The target is an archaeal protein containing an ArnR1-like winged helix-turn-helix domain, and the sequence used here may cover just one domain of it. The binding site is a mostly helical surface with a hydrophobic center and a positively charged rim.

Target sequence: MSGRRIMQRSRWELILDILGVISDEGRRAKKTRIMKKAYLDWWSFEKYFAKLQERGFVEKIEDPAVGTIYGLTERGKDLQGRLKDVGAILQ

Starting design, a 93-residue minibinder: SAAAARWAEPLIDFLRIDDDDPDLYRPAPPPPAAAAAPPDGGAAYYYYYSEDEIRFLLRLVEFLLRLAARAGGFSDEMLRFLRRMRRRLRARL

All structures and effects on binding described here come from computation, and none has been measured.

The binder's first helix sets Phe14 among the target's Trp12, Ile15, Leu79 and Leu83, while its second helix covers the target's Val86, Ile89 and Leu90. Binder aspartates pair with Lys47, Arg55 and Arg75 on the target's rim. Each variant is built from and compared with the baseline, meaning the best design so far.

Changing aspartate 13 to glutamate and phenylalanine 63 to tyrosine can be called neutral for predicted binding. In the first helix, the longer Glu13 keeps the aspartate's contacts with target Phe57 and Arg75 and adds a salt bridge to Arg55. In the second, Tyr63 gives up packing against target Ile89 and Leu90. Gain and loss may cancel, and the starting design remains the baseline.

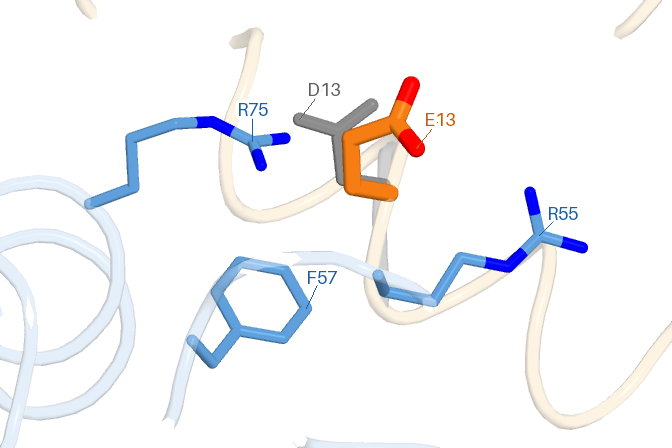
Aspartate 13 to glutamate beside target Arg55, Phe57 and Arg75, with the old side chain gray, the new one orange and target residues blue. These views use one predicted model apiece and draw its polar contacts as dashes; the text counts only contacts that most of the models share.

Given tyrosine 47 to leucine and phenylalanine 63 to glutamine, the model expects greatly diminished binding. Tyr47, on a binder strand, normally rests against target Arg11 and Tyr48, and Phe63 against Ile89 and Leu90. The variant cannot be placed reliably, so its contacts are unknown, but losing both broad aromatic surfaces is a plausible cause. Neither change is kept.

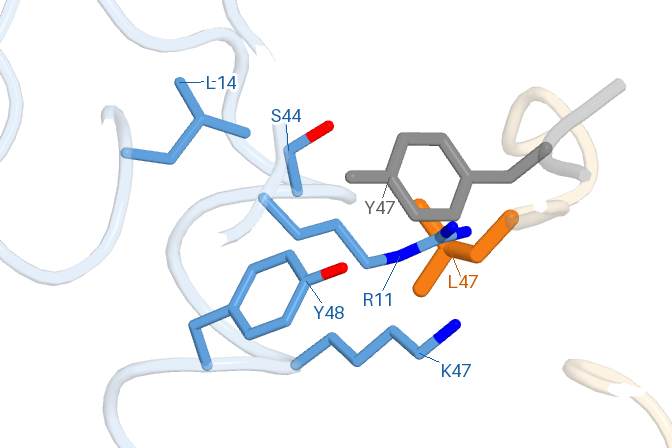
Tyrosine 47 to leucine, laid onto the baseline pose near target Arg11, Lys47 and Tyr48.

The binder is altered by changing leucine 11 to arginine and tyrosine 49 to methionine. Its predicted grip loosens sharply, and no dependable complex emerges. Leu11 packs against target Arg82, Leu83 and Val86, where arginine would bring positive charge to nonpolar surface beside another arginine. Methionine also cannot reproduce the loop tyrosine's hydrogen bond to target Arg11. The baseline stands.

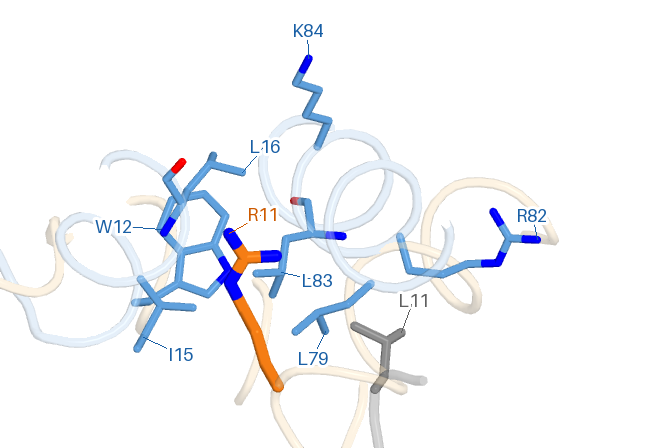
Leucine 11 to arginine, superimposed on the baseline pose near target Leu79, Arg82 and Leu83.

Computed against the baseline, aspartate 13 to valine, aspartate 23 to proline and phenylalanine 63 to valine are together negative for binding. Val13 packs against target Arg55 and Phe57 but forfeits the salt bridge to Arg75. Pro23 loses the loop's bridge to target Lys47, and the small Val63 scarcely reaches target Leu90. The binder shifts and finds other packing, apparently too little to compensate, so the variant is dropped.

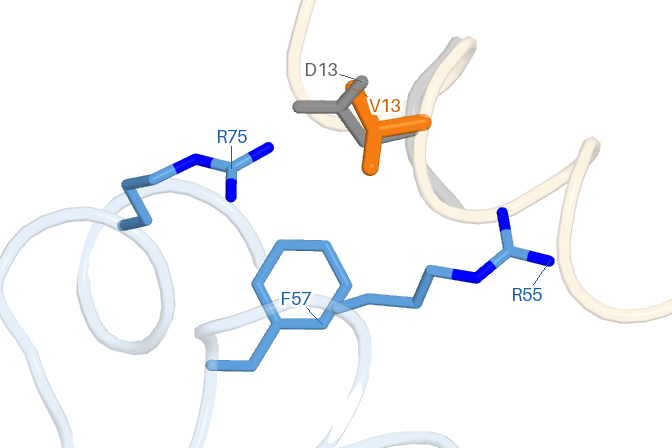
Aspartate 13 to valine, with target Arg55, Phe57 and Arg75.

The combination of tryptophan 7 to glutamate, isoleucine 17 to phenylalanine and tyrosine 48 to aspartate is a heavy loser for predicted binding and is discarded. Glu7 trades a backbone hydrogen bond with target Arg82 for a salt bridge. Phe17 retains target Lys51 and Arg55 but loses Phe57, while Asp48, at a previously idle loop position, only grazes target Arg11. Binder Phe63 also leaves its hydrophobic patch, suggesting that the new charge pair cannot repay the lost packing.

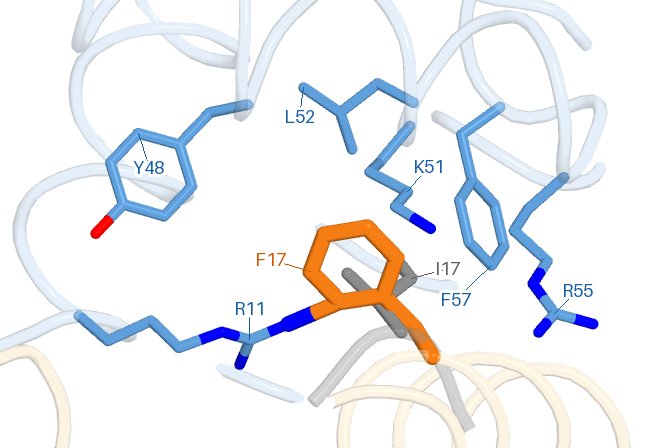
Isoleucine 17 to phenylalanine, with target Lys51, Leu52, Arg55 and Phe57.

With tryptophan 7 to glutamine, isoleucine 17 to leucine and aspartate 21 to glutamine, binding is expected to be much weaker. Gln7 still lies against target Arg82 but without the backbone hydrogen bond, and neutral Gln21 loses the salt bridge to target Lys47. As the binder shifts, Leu17 exchanges target Arg55 and Phe57 for Ile15 and Leu52. The cost cannot be assigned to any one change, and none is retained.

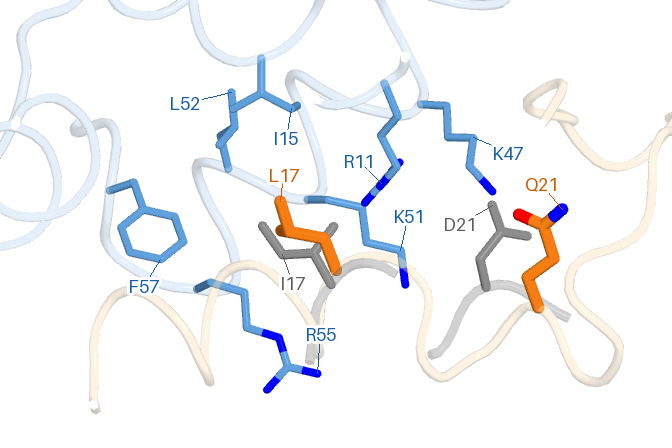
Isoleucine 17 to leucine and aspartate 21 to glutamine, with target Ile15, Lys47, Lys51 and Leu52.

Changing phenylalanine 14 to glutamine, aspartate 18 to proline and phenylalanine 63 to arginine greatly loosens the modelled grip, leaving the binder's position uncertain. In the baseline, Asp18 only brushes target Arg11, whereas both phenylalanines cover hydrophobic surface, Phe14 at the heart of the site. Polar replacements would probably pay to shed water there and gain little in return. The variant is set aside.

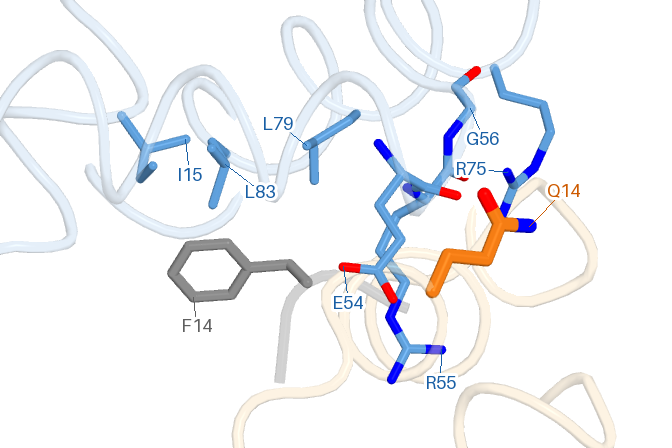
Phenylalanine 14 to glutamine, laid onto the baseline pose with target Ile15, Leu79 and Leu83.

For phenylalanine 14 to proline with alanine 44 to proline, the computed outcome is strongly negative, and the baseline holds. No trustworthy structure results. Ala44 lies in a loop without lasting target contact, so suspicion falls on position 14, where proline removes the ring lying against target Trp12, Ile15, Leu79 and Leu83 and may also bend the helix.

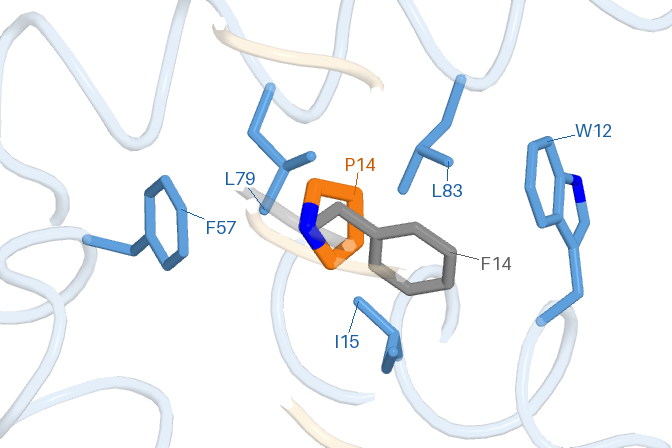
Phenylalanine 14 to proline, with target Trp12, Ile15, Leu79 and Leu83.

Proline 10 to lysine with tyrosine 48 to glutamine counts as a major loser for predicted binding and is rejected. The new contacts cannot be established. Binder Tyr48 has no steady partner on the target, but the compact Pro10 fits against target Asp78, Leu79 and Arg82. A long, positive lysine may fit poorly there, close to the target's arginines.

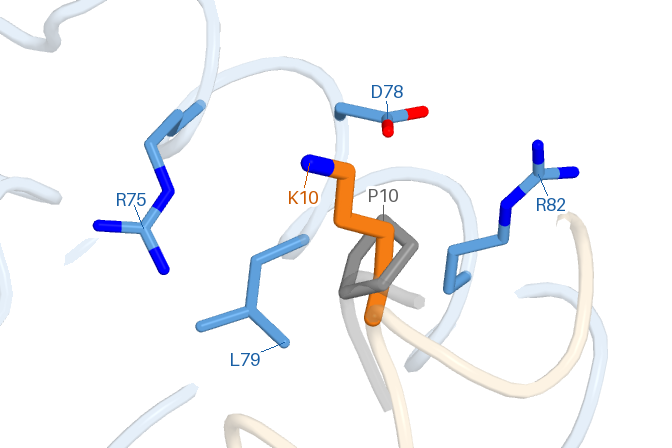
Proline 10 to lysine, with target Arg75, Asp78, Leu79 and Arg82.

Given leucine 11 to proline and arginine 16 to methionine, the model expects far poorer binding and finds no convincing placement. Arg16 has only a glancing contact with target Arg55, so Leu11 seems the greater loss. Both arginine and proline at position 11 accompany steep declines, consistent with a need for a helix-friendly hydrophobic residue beside target Leu83. The baseline is unchanged.

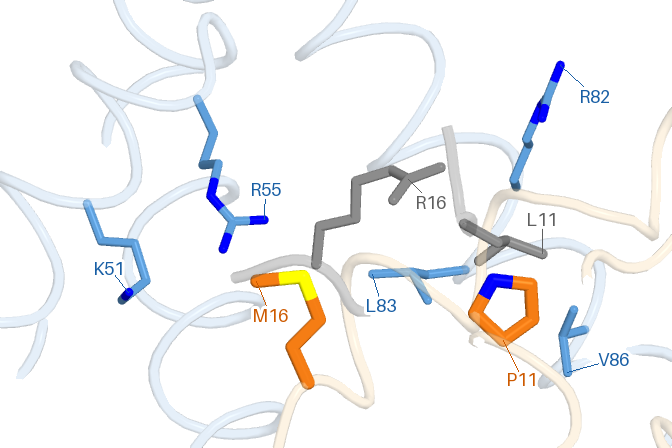
Leucine 11 to proline and arginine 16 to methionine, with target Arg55, Arg82, Leu83 and Val86.

The binder next takes tryptophan 7 to glutamate, phenylalanine 14 to isoleucine and tyrosine 47 to methionine. Its predicted hold becomes far weaker, with no reliable bound structure. Aromatic rings disappear from beside target Arg82, from the hydrophobic center, and from beside target Arg11 and Tyr48. Since isoleucine and methionine are nonpolar too, shape may matter, although Glu7 clouds that inference. All three changes are dropped.

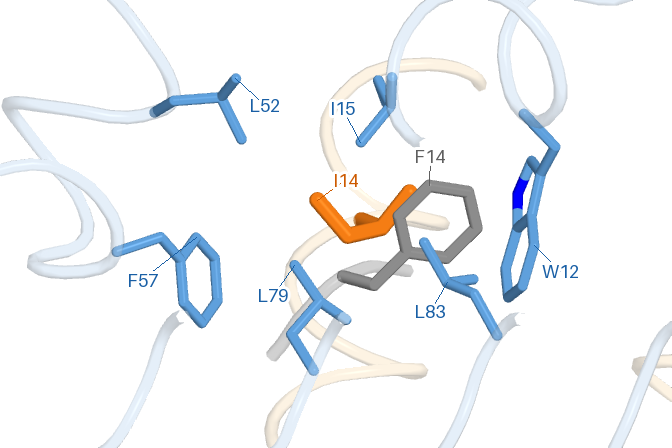
Phenylalanine 14 to isoleucine, with target Trp12, Ile15, Leu79 and Leu83.

Computed against the baseline, tyrosine 49 to phenylalanine with phenylalanine 56 to tryptophan is positive for binding. Phe49 loses the hydrogen bond to target Arg11 but still packs against it. In the second helix, Trp56 keeps target Trp12 and Leu90 and also reaches Val86. The larger ring plausibly covers this nonpolar patch more fully, though neither change is tested alone. Both enter the new baseline.

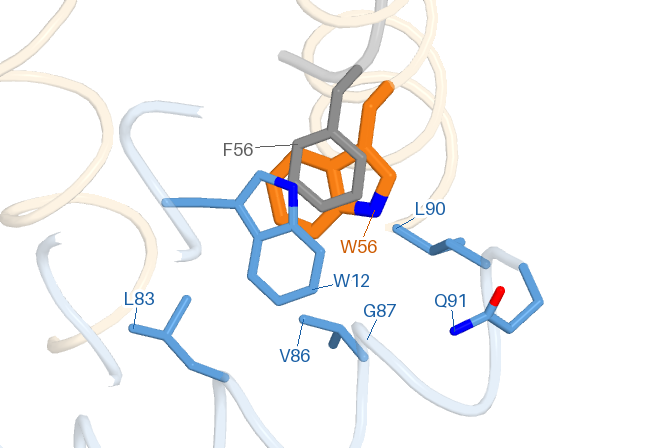
Phenylalanine 56 to tryptophan, with target Trp12, Val86 and Leu90.

Aspartate 18 to asparagine with leucine 60 to aspartate is a loser by a wide margin in predicted binding, and the binder's placement is unresolved. Asp18 has little contact to lose, but Leu60 lies against target Val86 and Leu90. Those side chains offer a carboxylate neither countercharge nor hydrogen bonds, which probably explains the decline. Neither change is kept.

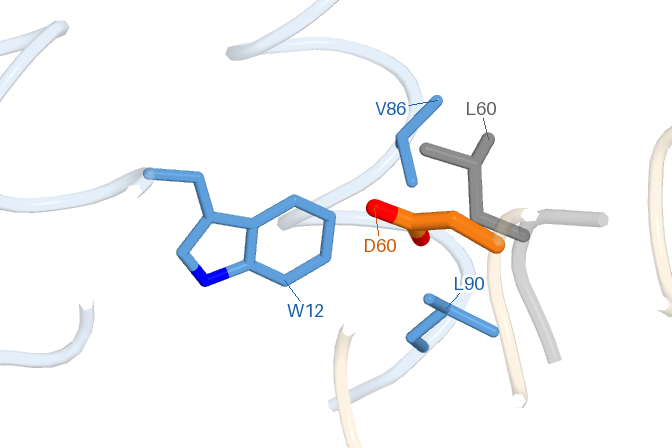
Leucine 60 to aspartate, with target Trp12, Val86 and Leu90.

With aspartate 13 to valine, glutamate 53 to aspartate and phenylalanine 63 to arginine, expected binding falls steeply. Without a credible complex, only the old contacts offer guidance. Valine cannot form the salt bridge to target Arg75, and the shorter Asp53 may miss the glutamate's hydrogen bond to the backbone of target Arg11. Phe63 only skims target Leu90 in this baseline, so its share is unclear. The variant is discarded.

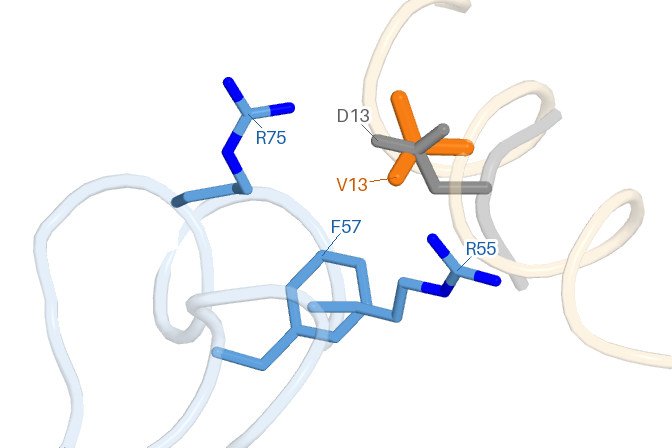
Aspartate 13 to valine beside target Arg55, Phe57 and Arg75.

The binder is altered by changing tryptophan 7 to aspartate and phenylalanine 49 to alanine. Its modelled grip loosens, and it shifts on the target. Asp7 preserves the backbone hydrogen bond to target Arg82 but not the packing, while Ala49 hardly reaches target Arg11. Flat rings lie well against arginine side chains, and their removal is the likely cost. The baseline stays.

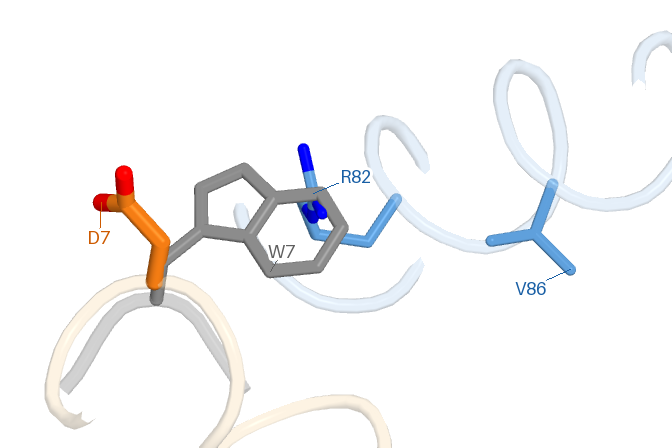
Tryptophan 7 to aspartate, with target Arg82 and Val86.

For aspartate 18 to proline, alanine 44 to valine and arginine 59 to proline, the computed outcome is positive for binding. Where Asp18 merely brushes target Arg11, Pro18 packs against Arg11, Trp12 and Ile15. Val44, like the alanine, makes no steady contact, and Pro59 loses a hydrogen bond to the backbone of target Leu90. The binder resettles, bringing Pro10 against target Arg75 and Asp13 against target Arg55, which loses its bridge to binder Asp20.

Pro18 is the likeliest contributor, since it adds nonpolar contact at the end of the helix, where proline may disrupt little. Its earlier appearance in a much poorer variant coincides with the loss of Phe14 and Phe63, which could have masked a benefit. All three changes pass into the baseline.

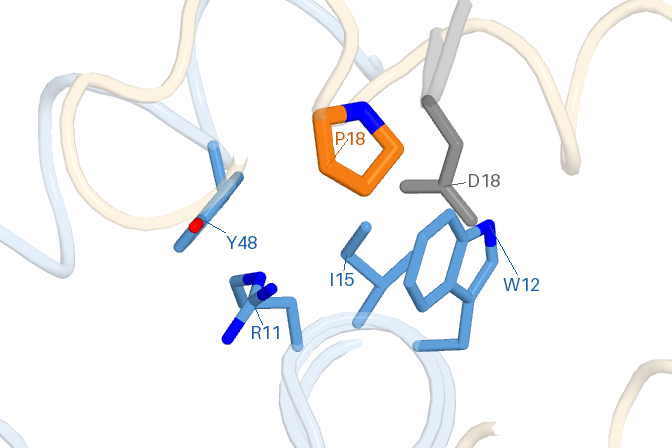
Aspartate 18 to proline, with target Arg11, Trp12 and Ile15.

The set of proline 18 to lysine, leucine 24 to serine and valine 44 back to alanine is a heavy loser for predicted binding. Lys18 replaces the proline's packing with a positive charge near target Arg11, and Ser24 gives up the loop leucine's contact with target Trp12. The shifted binder regains salt bridges from Asp20 and Asp23, but repulsion and lost packing appear to outweigh them. The baseline stands.

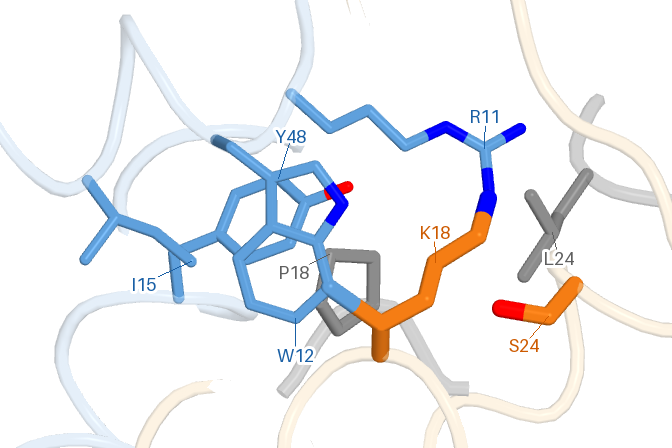
Proline 18 to lysine and leucine 24 to serine, with target Arg11, Trp12 and Ile15.

Given tryptophan 7 to phenylalanine, proline 18 to tyrosine and glutamate 53 to aspartate, the model expects greatly diminished binding. Phe7 keeps target Arg82 but loses Val86, and bulky Tyr18 holds target Ile15 while leaving Arg11 and Trp12 for Tyr48. Asp53 loses both the packing against target Ser10 and Trp12 and the hydrogen bond to the Arg11 backbone. Binder Leu15 also loses its backbone hydrogen bond to target Trp12, suggesting that the fit around that residue comes apart. The variant is dropped.

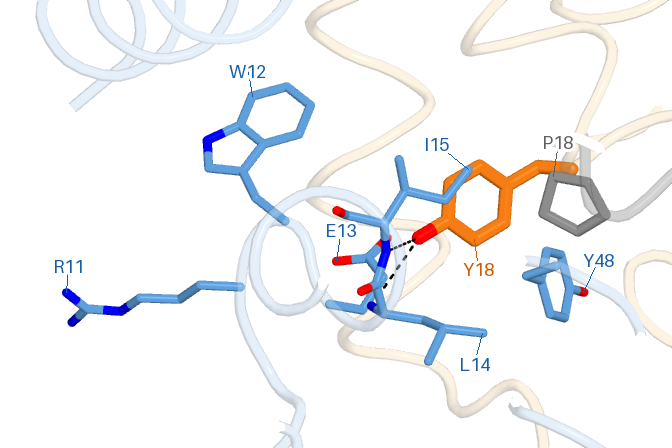
Proline 18 to tyrosine, with target Arg11, Trp12, Ile15 and Tyr48.

Changing arginine 6 to tryptophan, leucine 24 to tyrosine and glutamate 53 to isoleucine severely weakens the predicted grip, and no bound arrangement can be trusted. Arg6 only grazes target Arg82, so the other positions are likelier causes. Tyr24 may crowd target Trp12, and an isoleucine side chain cannot hydrogen-bond to the backbone of target Arg11. These changes are not kept.

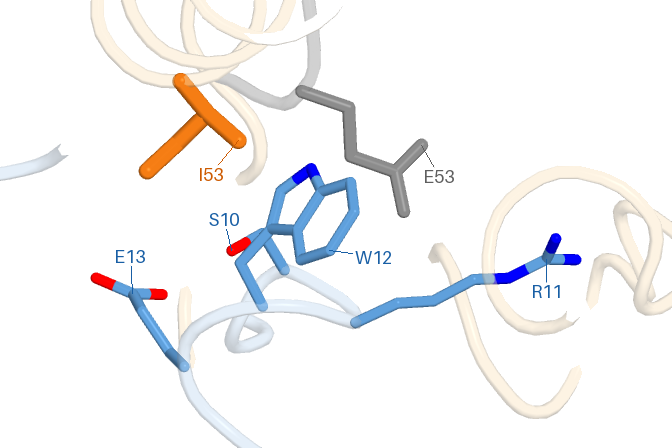
Glutamate 53 to isoleucine, with target Ser10, Arg11 and Trp12.

The best design overall carries aspartate 18 to proline, alanine 44 to valine, tyrosine 49 to phenylalanine, phenylalanine 56 to tryptophan and arginine 59 to proline. It is predicted to bind far better than the starting design, and its interface is modelled with confidence.

Final sequence: SAAAARWAEPLIDFLRIPDDDPDLYRPAPPPPAAAAAPPDGGAVYYYYFSEDEIRWLLPLVEFLLRLAARAGGFSDEMLRFLRRMRRRLRARL

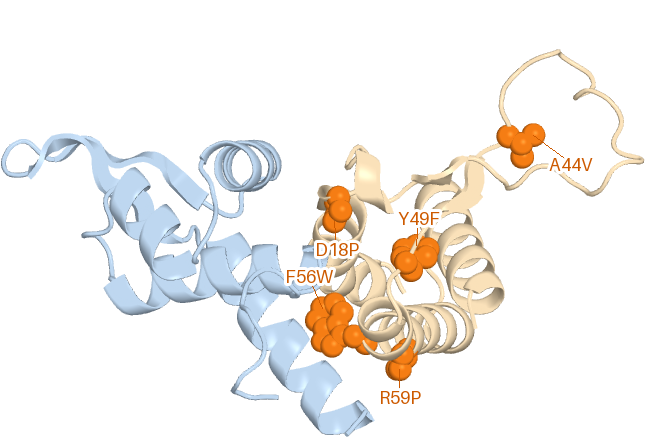
The whole final complex, with the target pale blue, the binder pale orange and side chains that differ from the start as orange spheres.

The predictions favor a binder that surrounds the target's Trp12 with nonpolar side chains, here Phe14, Pro18, Leu24, Phe49, Trp56, Leu57 and Met85. Along the binder's first helix, they favor large aromatic rings at positions 7 and 14, compact prolines at 10 and 18, and aliphatic residues at 11 and 17. Along the second, they favor hydrophobic residues at 60 and 63 over the target's Val86, Ile89 and Leu90 patch, and a glutamate at 53, long enough to reach the backbone of target Arg11. Acidic residues at binder positions 13, 20 and 21 complement the positive rim.

The predictions disfavor charge on the hydrophobic center, positive side chains beside the target's arginines, proline in place of Leu11 or Phe14, and salt bridges gained at the expense of packing. Because every variant combines changes, these preferences are better supported as a pattern than at any single position.